Researcher: The target is isomaltosyltransferase (ctsY) from Sporosarcina globispora.

Target sequence: VEYEAEFGVQSGVSTNTNHAGYTGTGFVDGFETLGDNVAFDVSVKAAGTYTMKVRYSSGAGNGSRAIYVNNTKVTDLALPQTTSWDTWGTATFSVSLSTGLNTVKVSYDGTSSLGINFDNIAIV

Starting antibody Fv, numbered sequentially along each chain: VH: EVQLVESGGGLVQPGRSLRLSCAASGFTFDDYAIHWVRLAPGKGLEWVSGISWDSGSIGYADSVKGRFTISRDNAKNSLYLQMNSLRAEDTALYYCAKDAWNRKESYAFDVWGQGTTVTVSS VL: QSVVTQPPSASGSLGQSVTISCTGTSSDVGGYNYVSWYQQHPGKAPKLMIFWVSKRPSGVPDRFSGSKSGNTASLTVSGLQAEDEADYYCSSYAGSNLVFGGGTKLTVL

In silico complex, binder last:
């Protein structure tokens, strides 16, 4: 199941289409202020550990974003540099999810770095 | 101190050419997109042209396409605008302006020069 | 070829609020979130006041705010002060180029 960034709940960020190769109708950028994020309602049938992936572009260097689940930070996700802003990478992380609805956020916090273009997040 | 200093303006007749320069200092020039924006009496600001940090993306306003050429020399921290076939409507104060973000275009210009005046008149 | 429209003038009294509009199309203001606002005093270079629709650069007072609805972006200046009297320009990414509005002269009464 893929969750397009542009259909998440956006706080402080914006959807744009000025770079090629995104899925859906666009990508999200504008991570600048602490707390800027995109949130997703992720529903699972069973509690457990899940592998999730973020599709992104990071043309200026090695970036990072914080991952929150149900308002608890679970990791600082490394986003290695992509060849250009028109090329896209995938970064994976493991997360414990509860049965039913979980709020997953891709967030710019005090340990985050660089601008990135965020395309989608998915359960692998 | 981050600075942009334009030069090369002057009075020229229609149909002639002029080359503007913009010297940058106080920041890593080859990390930023740089643009030319002009201010004409009665028309306000008009974007003229832009060039990415590595010259890989270049844009021109329709009004200047085919007549103006933007370029940069990252070794000299310099931006250029070659203006050919000048017209009266090109009369303006020409600014160079720096995109705010390192190797990511924000289309927001956080540093501007003082401008150089181009007057096209017979 | 994109054109973005601003009112040519706006005014307000000291301490009041004023909103300046910036109207484009779905191919610029409505299609991208790369909208900026610049303040320009006579004889000075433009100064960036708002970028990405609503973000405020460091050093810009929080009485300057930006927003967008549909194809129209807005700059709101609250608590008007004498130094706010200036020309204000919006800009928007428009695909292959960038477009500026025609400017609004703000007068503080």
């Amino acid at each position: 199941v893929e969750y397009e960034a542009e259909f998440g709940v956006q706080s402080g960020v914006s959807t744009n289409t000025n770079h090629a190769g995104y899925t859906g109708t666009g990508f999200v950028d504008g991570f600048e202020t602490l707390g800027d994020n995109v949130a997703f309602d992720v529903s699972v049938k069973a509690a457990g550990t899940y592998t999730m992936k973020v599709r992104y572009s990071s043309g200026a260097g090695n970036g990072s974003r914080a991952i929150y689940v149900n308002n608890t930070k679970v990791t600082d996700l490394a986003l290695p540099q992509t060849t250009s802003w028109d090329t896209w990478g995938t970064a994976t992380f493991s997360v414990s999810l509860s049965t039913g609805l979980n709020t997953v956020k891709v967030s710019y916090d005090g340990t985050s770095s660089l601008g990135i273009n965020f395309d989608n997040i998915a359960i692998v | 101190e981050v600075q942009l200093v334009e030069s090369g303006g002057g009075l020229v007749q229609p149909g002639r050419s002029l080359r503007l320069s913009c010297a940058a200092s106080g920041f890593t020039f080859d990390d930023y997109a740089i643009h030319w924006v002009r201010l004409a009496p009665g028309k306000g600001l008009e974007w003229v042209s832009g060039i990415s940090w590595d010259s890989g993306s270049i844009g021109y306003a329709d009004s200047v396409k085919g007549r103006f050429t933007i370029s940069r020399d990252n070794a000299k921290n310099s931006l250029y605008l070659q203006m050919n076939s000048l017209r009266a409507e090109d009369t303006a104060l020409y600014y160079c302006a720096k995109d705010a973000w390192n190797r990511k275009e924000s289309y927001a210009f956080d540093v501007w020069g003082q401008g150089t005046t181009v007057t096209v008149s017979s | 070829q994109s054109v973005v429209t601003q009112p040519p003038s706006a005014s307000g009294s000291l301490g009041q609020s004023v909103t300046i509009s910036c109207t484009g199309t779905s191919s610029d203001v409505g299609g991208y979130n790369y909208v900026s606002w610049y303040q320009q005093h006579p004889g000075k270079a433009p100064k960036l006041m708002i970028f990405w629709v609503s973000k405020r650069p460091s050093g810009v007072p929080d009485r300057f705010s930006g927003s967008k609805s549909g194809n129209t972006a807005s700059l709101t200046v609250s608590g008007l002060q004498a130094e706010d009297e200036a020309d204000y320009y919006c800009s928007s990414y428009a695909g292959s180029n960038l477009v500026f509005g025609g400017g609004t002269k703000l007068t503080v009464l």

Modeller: Every structure and outcome here is a computed prediction rather than a measurement.

Researcher: The first step puts histidine in place of VL Lys55, which forms salt bridges with target Glu32 and Asp36 and hydrogen bonds to the backbone of Gly12 and Gly30. Is that a help, a hindrance or neither?

Modeller: A large predicted hindrance, leaving no reliable binding pose. Histidine is shorter and mostly uncharged, so it probably cannot replace lysine beside two acidic side chains.

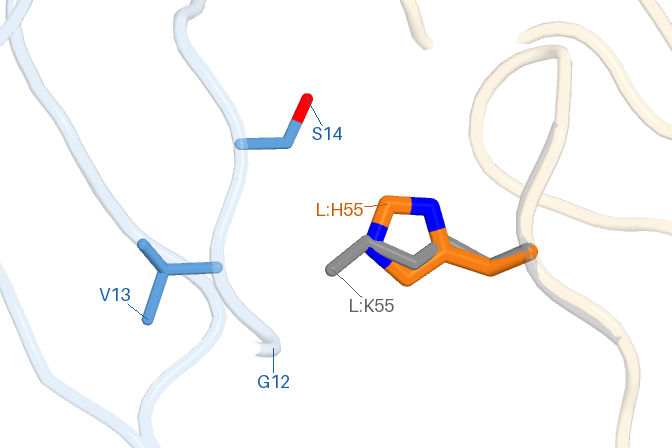
Histidine (orange) in place of VL Lys55 (gray) near target Gly12, Val13 and Ser14 (blue), with the old binder overlaid on the new pose. Throughout, dashed lines are the polar contacts of just the one model drawn; only those that persist from model to model count as bonds in the text.

Researcher: Is asparagine in place of that same VL Lys55 a gain or a loss?

Modeller: Seemingly a heavy loss, and the predicted pose is again uncertain. Asparagine can form hydrogen bonds, which suggests that polarity without lysine's charge and reach is not enough.

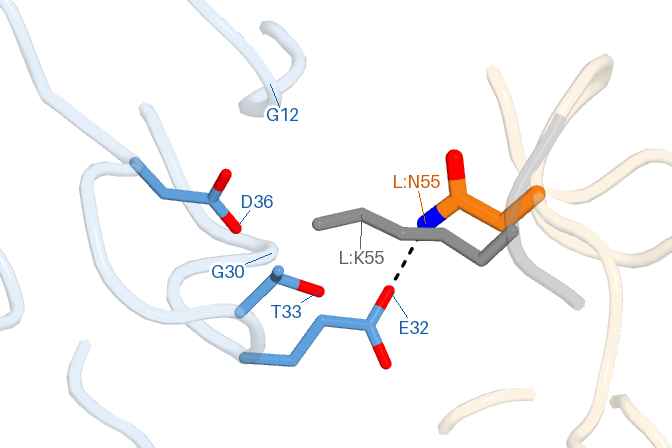
Asparagine in place of VL Lys55, with target Gly12, Gly30, Glu32 and Asp36.

Researcher: Next come glutamine in place of VH Arg103, phenylalanine in place of VL Tyr32 and histidine in place of VL Tyr34, together. The arginine rests on target Ala60, and its backbone bonds to target Trp85. Both tyrosines touch target Asn18; VL Tyr34 also lies against target Asn16 and Asp29, bonding to Asn18 and Asp29. Is binding impaired?

Modeller: Yes, it is predicted to be severely impaired, with no dependable pose. A charge and two hydroxyls go at once, so no single edit can take the blame.

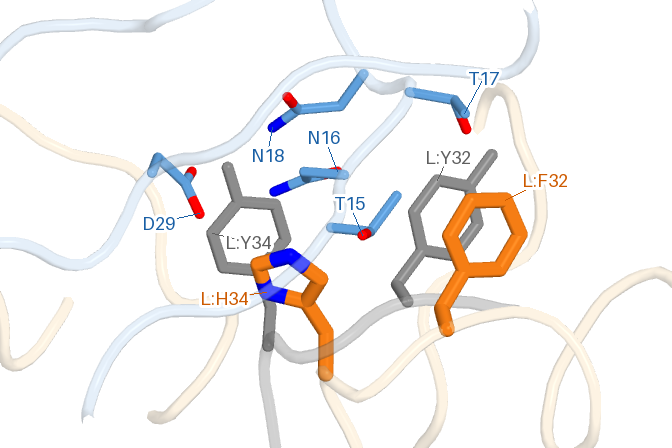
Histidine in place of VL Tyr34 and phenylalanine in place of VL Tyr32, with target Asn16, Asn18 and Asp29.

Researcher: With glutamine in place of VH Tyr107, which only grazes target Asn18, is this a poorer binder than the baseline?

Modeller: Yes, a far poorer one as modelled, and its placement is unclear. So slight a contact does not explain that. The ring may support the shape of CDR-H3.

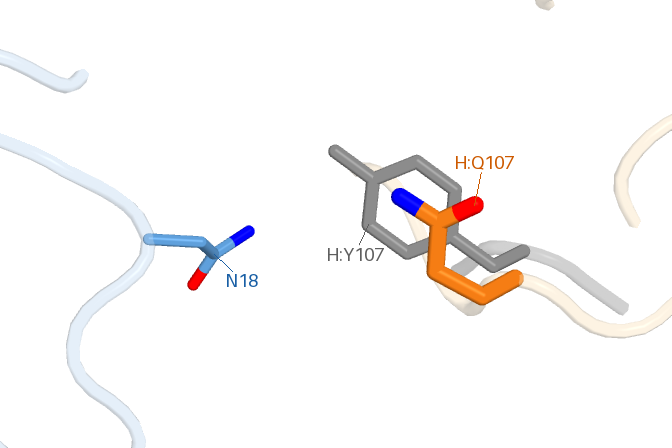
Glutamine in place of VH Tyr107, with target Asn18.

Researcher: If we put proline in place of VH Arg103, the partner of target Ala60 and Trp85, does the binder hold on any differently?

Modeller: Yes, it is predicted to lose much of its hold, and no trustworthy pose emerges. Proline lacks an amide hydrogen and restricts the backbone, so it could disrupt the bond to target Trp85 or bend the loop.

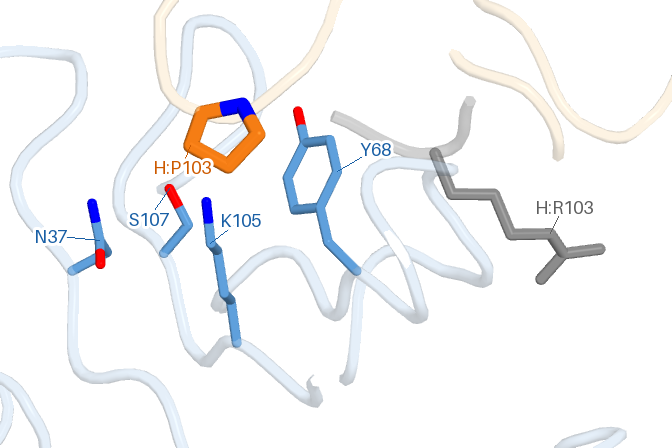
Proline in place of VH Arg103 near target Asn37, Tyr68, Lys105 and Ser107, with the old binder overlaid on the new pose.

Researcher: How would phenylalanine in place of VH Asn102, which just brushes target Ala60, change the interaction?

Modeller: It is predicted to strengthen it, and this variant becomes the baseline. The ring settles against target Ala60 and Leu114. Both are nonpolar, so they probably suit a broad hydrophobic side chain better than a small amide.

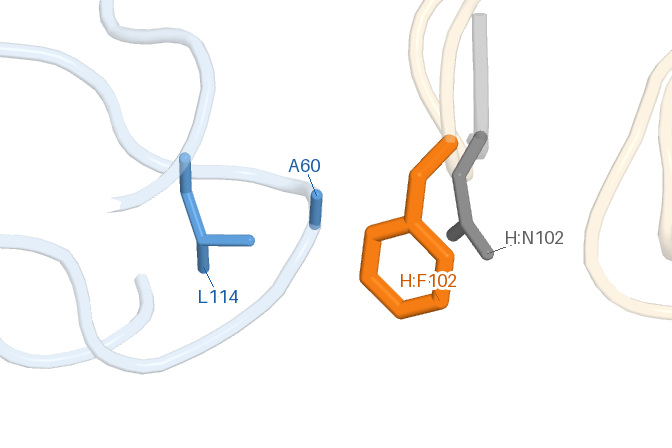
Phenylalanine in place of VH Asn102, with target Ala60 and Leu114.

Researcher: What is your verdict on threonine in place of VL Tyr34? In this baseline, the tyrosine touches target Asn16, Asn18 and Asp29 and hydrogen bonds to each.

Modeller: A major hindrance in the prediction, with no pose certain enough to read contacts from. Threonine keeps a hydroxyl, but it is probably too short to reach those partners, and it has no ring to cover them.

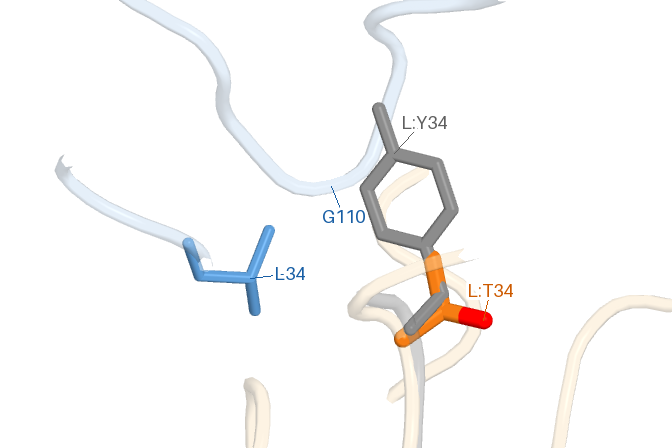
Threonine in place of VL Tyr34 near target Leu34 and Gly110, with the old binder overlaid on the new pose.

Researcher: Is histidine in place of VH Ala100, which has no consistent target contact, a gain or a loss?

Modeller: Seemingly neither; the prediction is a wash, so alanine stays. Histidine hydrogen bonds to target Glu32, while VH Trp101 shifts its packing from target Glu32 to Gly30. The new bond may do little more than replace one to water.

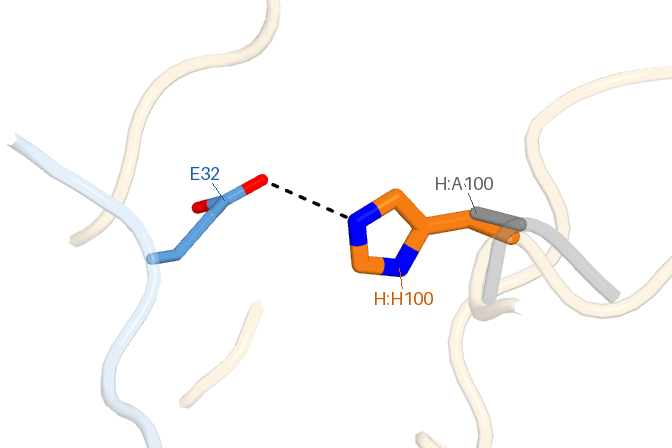
Histidine in place of VH Ala100, with target Glu32.

Researcher: Is binding impaired by lysine in place of that same VH Ala100?

Modeller: No, it is predicted to be preserved, and the baseline stands. Like alanine, the lysine finds no lasting partner on the target, so simply adding positive charge here appears insufficient.

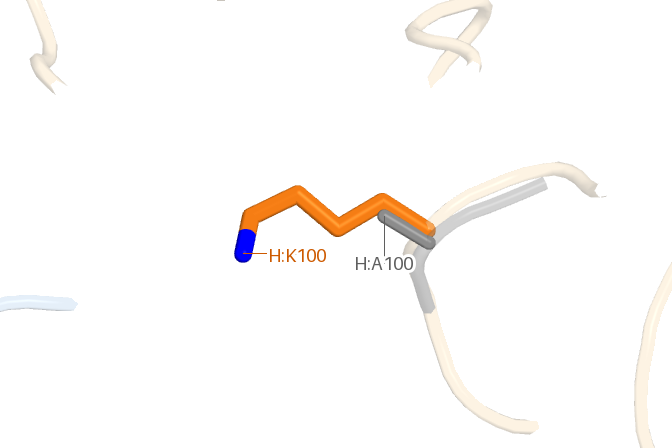
Lysine in place of VH Ala100, with no target residue near enough to draw.

Researcher: And with arginine in place of VH Ala100, is it a poorer binder than the baseline?

Modeller: No, it is modelled as a slightly better binder and becomes the baseline. Arginine forms a salt bridge with target Glu32, and VL Lys55 gains packing against target Gly12. Arginine's long side chain and broad charged tip may allow a pairing that neither histidine nor lysine achieves.

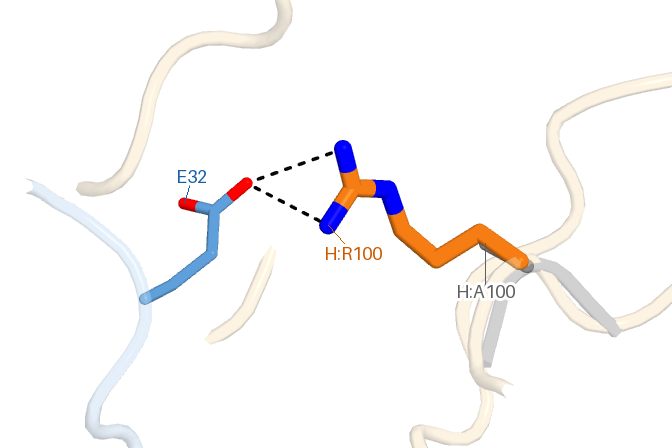
Arginine in place of VH Ala100, with target Glu32.

Researcher: If we put tyrosine in place of VL Trp52, which lies against target Gly30 and Glu32, does the hold change?

Modeller: Yes, it is predicted to hold on better, and the edit joins the baseline. Tyrosine fits against target Val13, Ser14, Asp29 and Gly30, with hydrogen bonds to the backbone of Ser14, Asp29 and Gly30 and to the Asp29 side chain. VH Trp101 trades packing on target Glu32 and Gly115 for contact with Gly30 and a hydrogen bond to Glu32. The slimmer ring likely brings its hydroxyl to polar groups that tryptophan cannot engage.

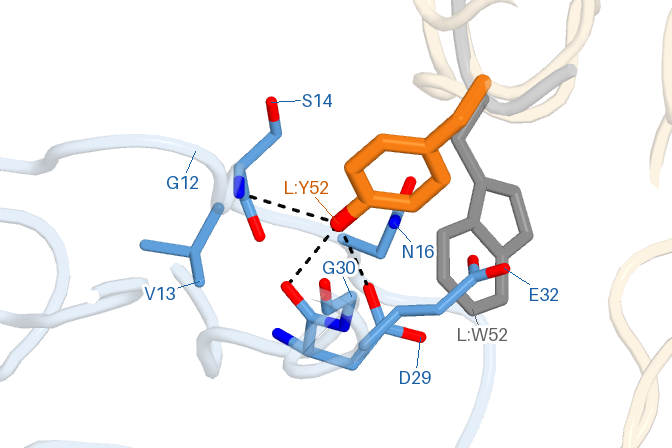
Tyrosine in place of VL Trp52, with target Val13, Ser14, Asp29, Gly30 and Glu32.

Researcher: How would threonine in place of VL Asn33 change the interaction? The asparagine touches target Ser14, bonds to the backbone of target Thr15, and uses its own backbone to bond to target Asn16.

Modeller: It is expected to weaken it, so asparagine stays. Threonine keeps the target Ser14 and Asn16 contacts and adds a hydrogen bond to Asn16, but loses the one to Thr15. VH Lys104 also loses its packing against target Gly115. The shorter, branched side chain probably cannot reach the Thr15 backbone, and its new bond seems not to compensate.

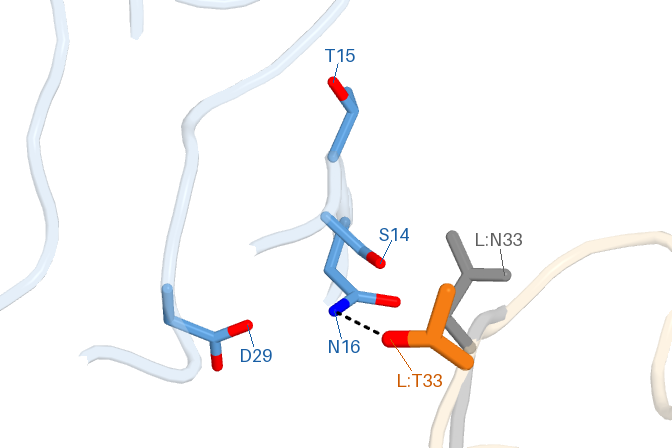
Threonine in place of VL Asn33, with target Ser14, Thr15 and Asn16.

Researcher: Take histidine in place of VL Tyr34 by itself, where tyrosine still touches and bonds to target Asn16, Asn18 and Asp29. A help, a hindrance or neither?

Modeller: A predicted hindrance, so tyrosine stays. Histidine retains only the packing against target Asn16. VL Tyr52 gains a bond to that residue but loses its contact with target Val13 and its bonds to the Ser14 and Gly30 backbone. Together with the threonine edit at VL Tyr34, this suggests the position needs both a ring and a far-reaching hydroxyl.

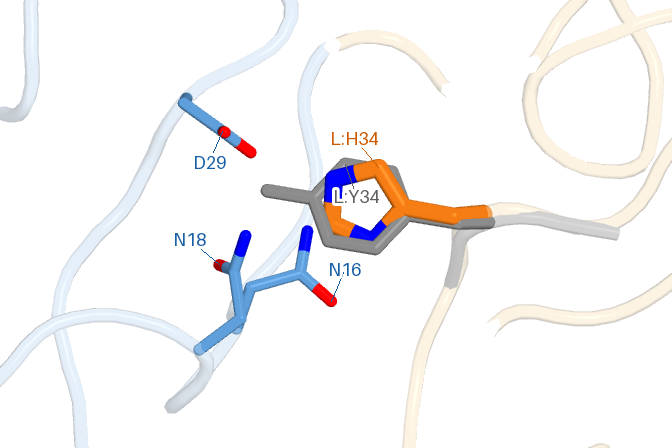
Histidine in place of VL Tyr34, with target Asn16, Asn18 and Asp29.

Researcher: On this baseline, is histidine in place of VL Lys55 a gain or a loss? The lysine now bridges to target Asp36 and bonds to the Gly12 and Gly30 backbone.

Modeller: A large predicted loss, leaving the baseline unchanged. Histidine touches target Gly12 and bonds to its backbone, but the links to Gly30 and Asp36 disappear. VH Trp101 gives up its target Gly30 contact and Glu32 bond to rest against Phe31, Glu32 and Gly115, and VL Tyr34 loses its bond to target Asn16. As in the earlier steps here, lysine's reach and charge are probably what is missed.

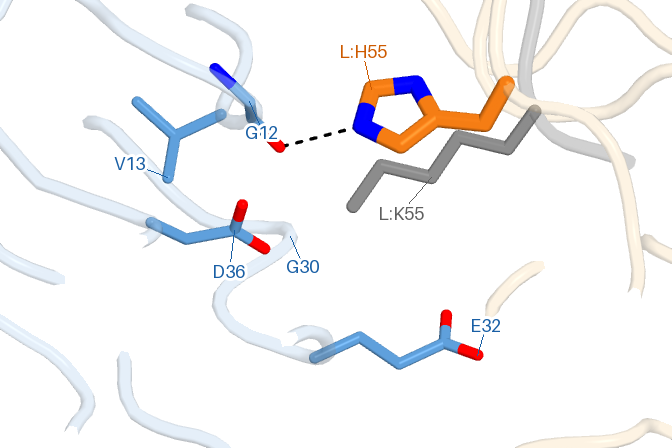
Histidine in place of VL Lys55, with target Gly12, Gly30, Glu32 and Asp36.

Researcher: Which design is best overall?

Modeller: The one with arginine in place of VH Ala100, phenylalanine in place of VH Asn102 and tyrosine in place of VL Trp52. It is predicted to bind far better than the start, with a confidently modelled interface.

Its sequence: VH: EVQLVESGGGLVQPGRSLRLSCAASGFTFDDYAIHWVRLAPGKGLEWVSGISWDSGSIGYADSVKGRFTISRDNAKNSLYLQMNSLRAEDTALYYCAKDRWFRKESYAFDVWGQGTTVTVSS VL: QSVVTQPPSASGSLGQSVTISCTGTSSDVGGYNYVSWYQQHPGKAPKLMIFYVSKRPSGVPDRFSGSKSGNTASLTVSGLQAEDEADYYCSSYAGSNLVFGGGTKLTVL

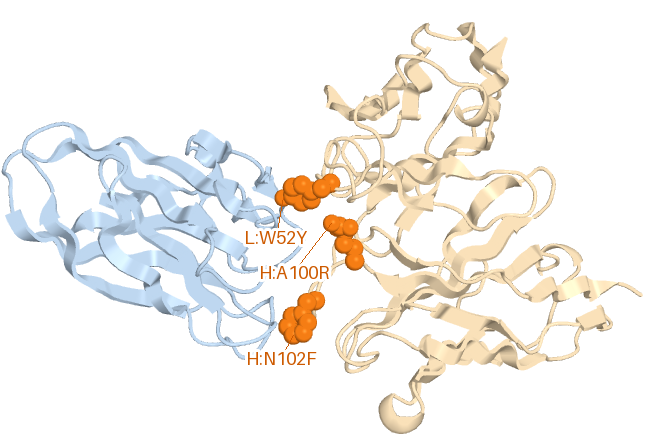
The whole final complex, with the target pale blue, the binder pale orange and the side chains that differ from the start as orange spheres.

Researcher: What does this target want from a binder?

Modeller: The predictions favor positive side chains that reach its acidic residues: VL Lys55 at target Asp36 and, for a small gain, VH Arg100 at target Glu32. VH Lys104 likewise pairs with target Asp29, though no step tests it. The polar surface around target Ser14, Thr15, Asn16, Asn18 and Asp29 suits the rings and hydroxyls of VL Tyr34 and Tyr52 and the amide of VL Asn33. Nonpolar target Ala60 and Leu114 suit the hydrophobic ring of VH Phe102.

They disfavor shorter, neutral replacements for VL Lys55, smaller side chains at VL Tyr34, threonine at VL Asn33 and proline at VH Arg103. They also favor keeping VH Tyr107 over glutamine, even though it hardly meets the target.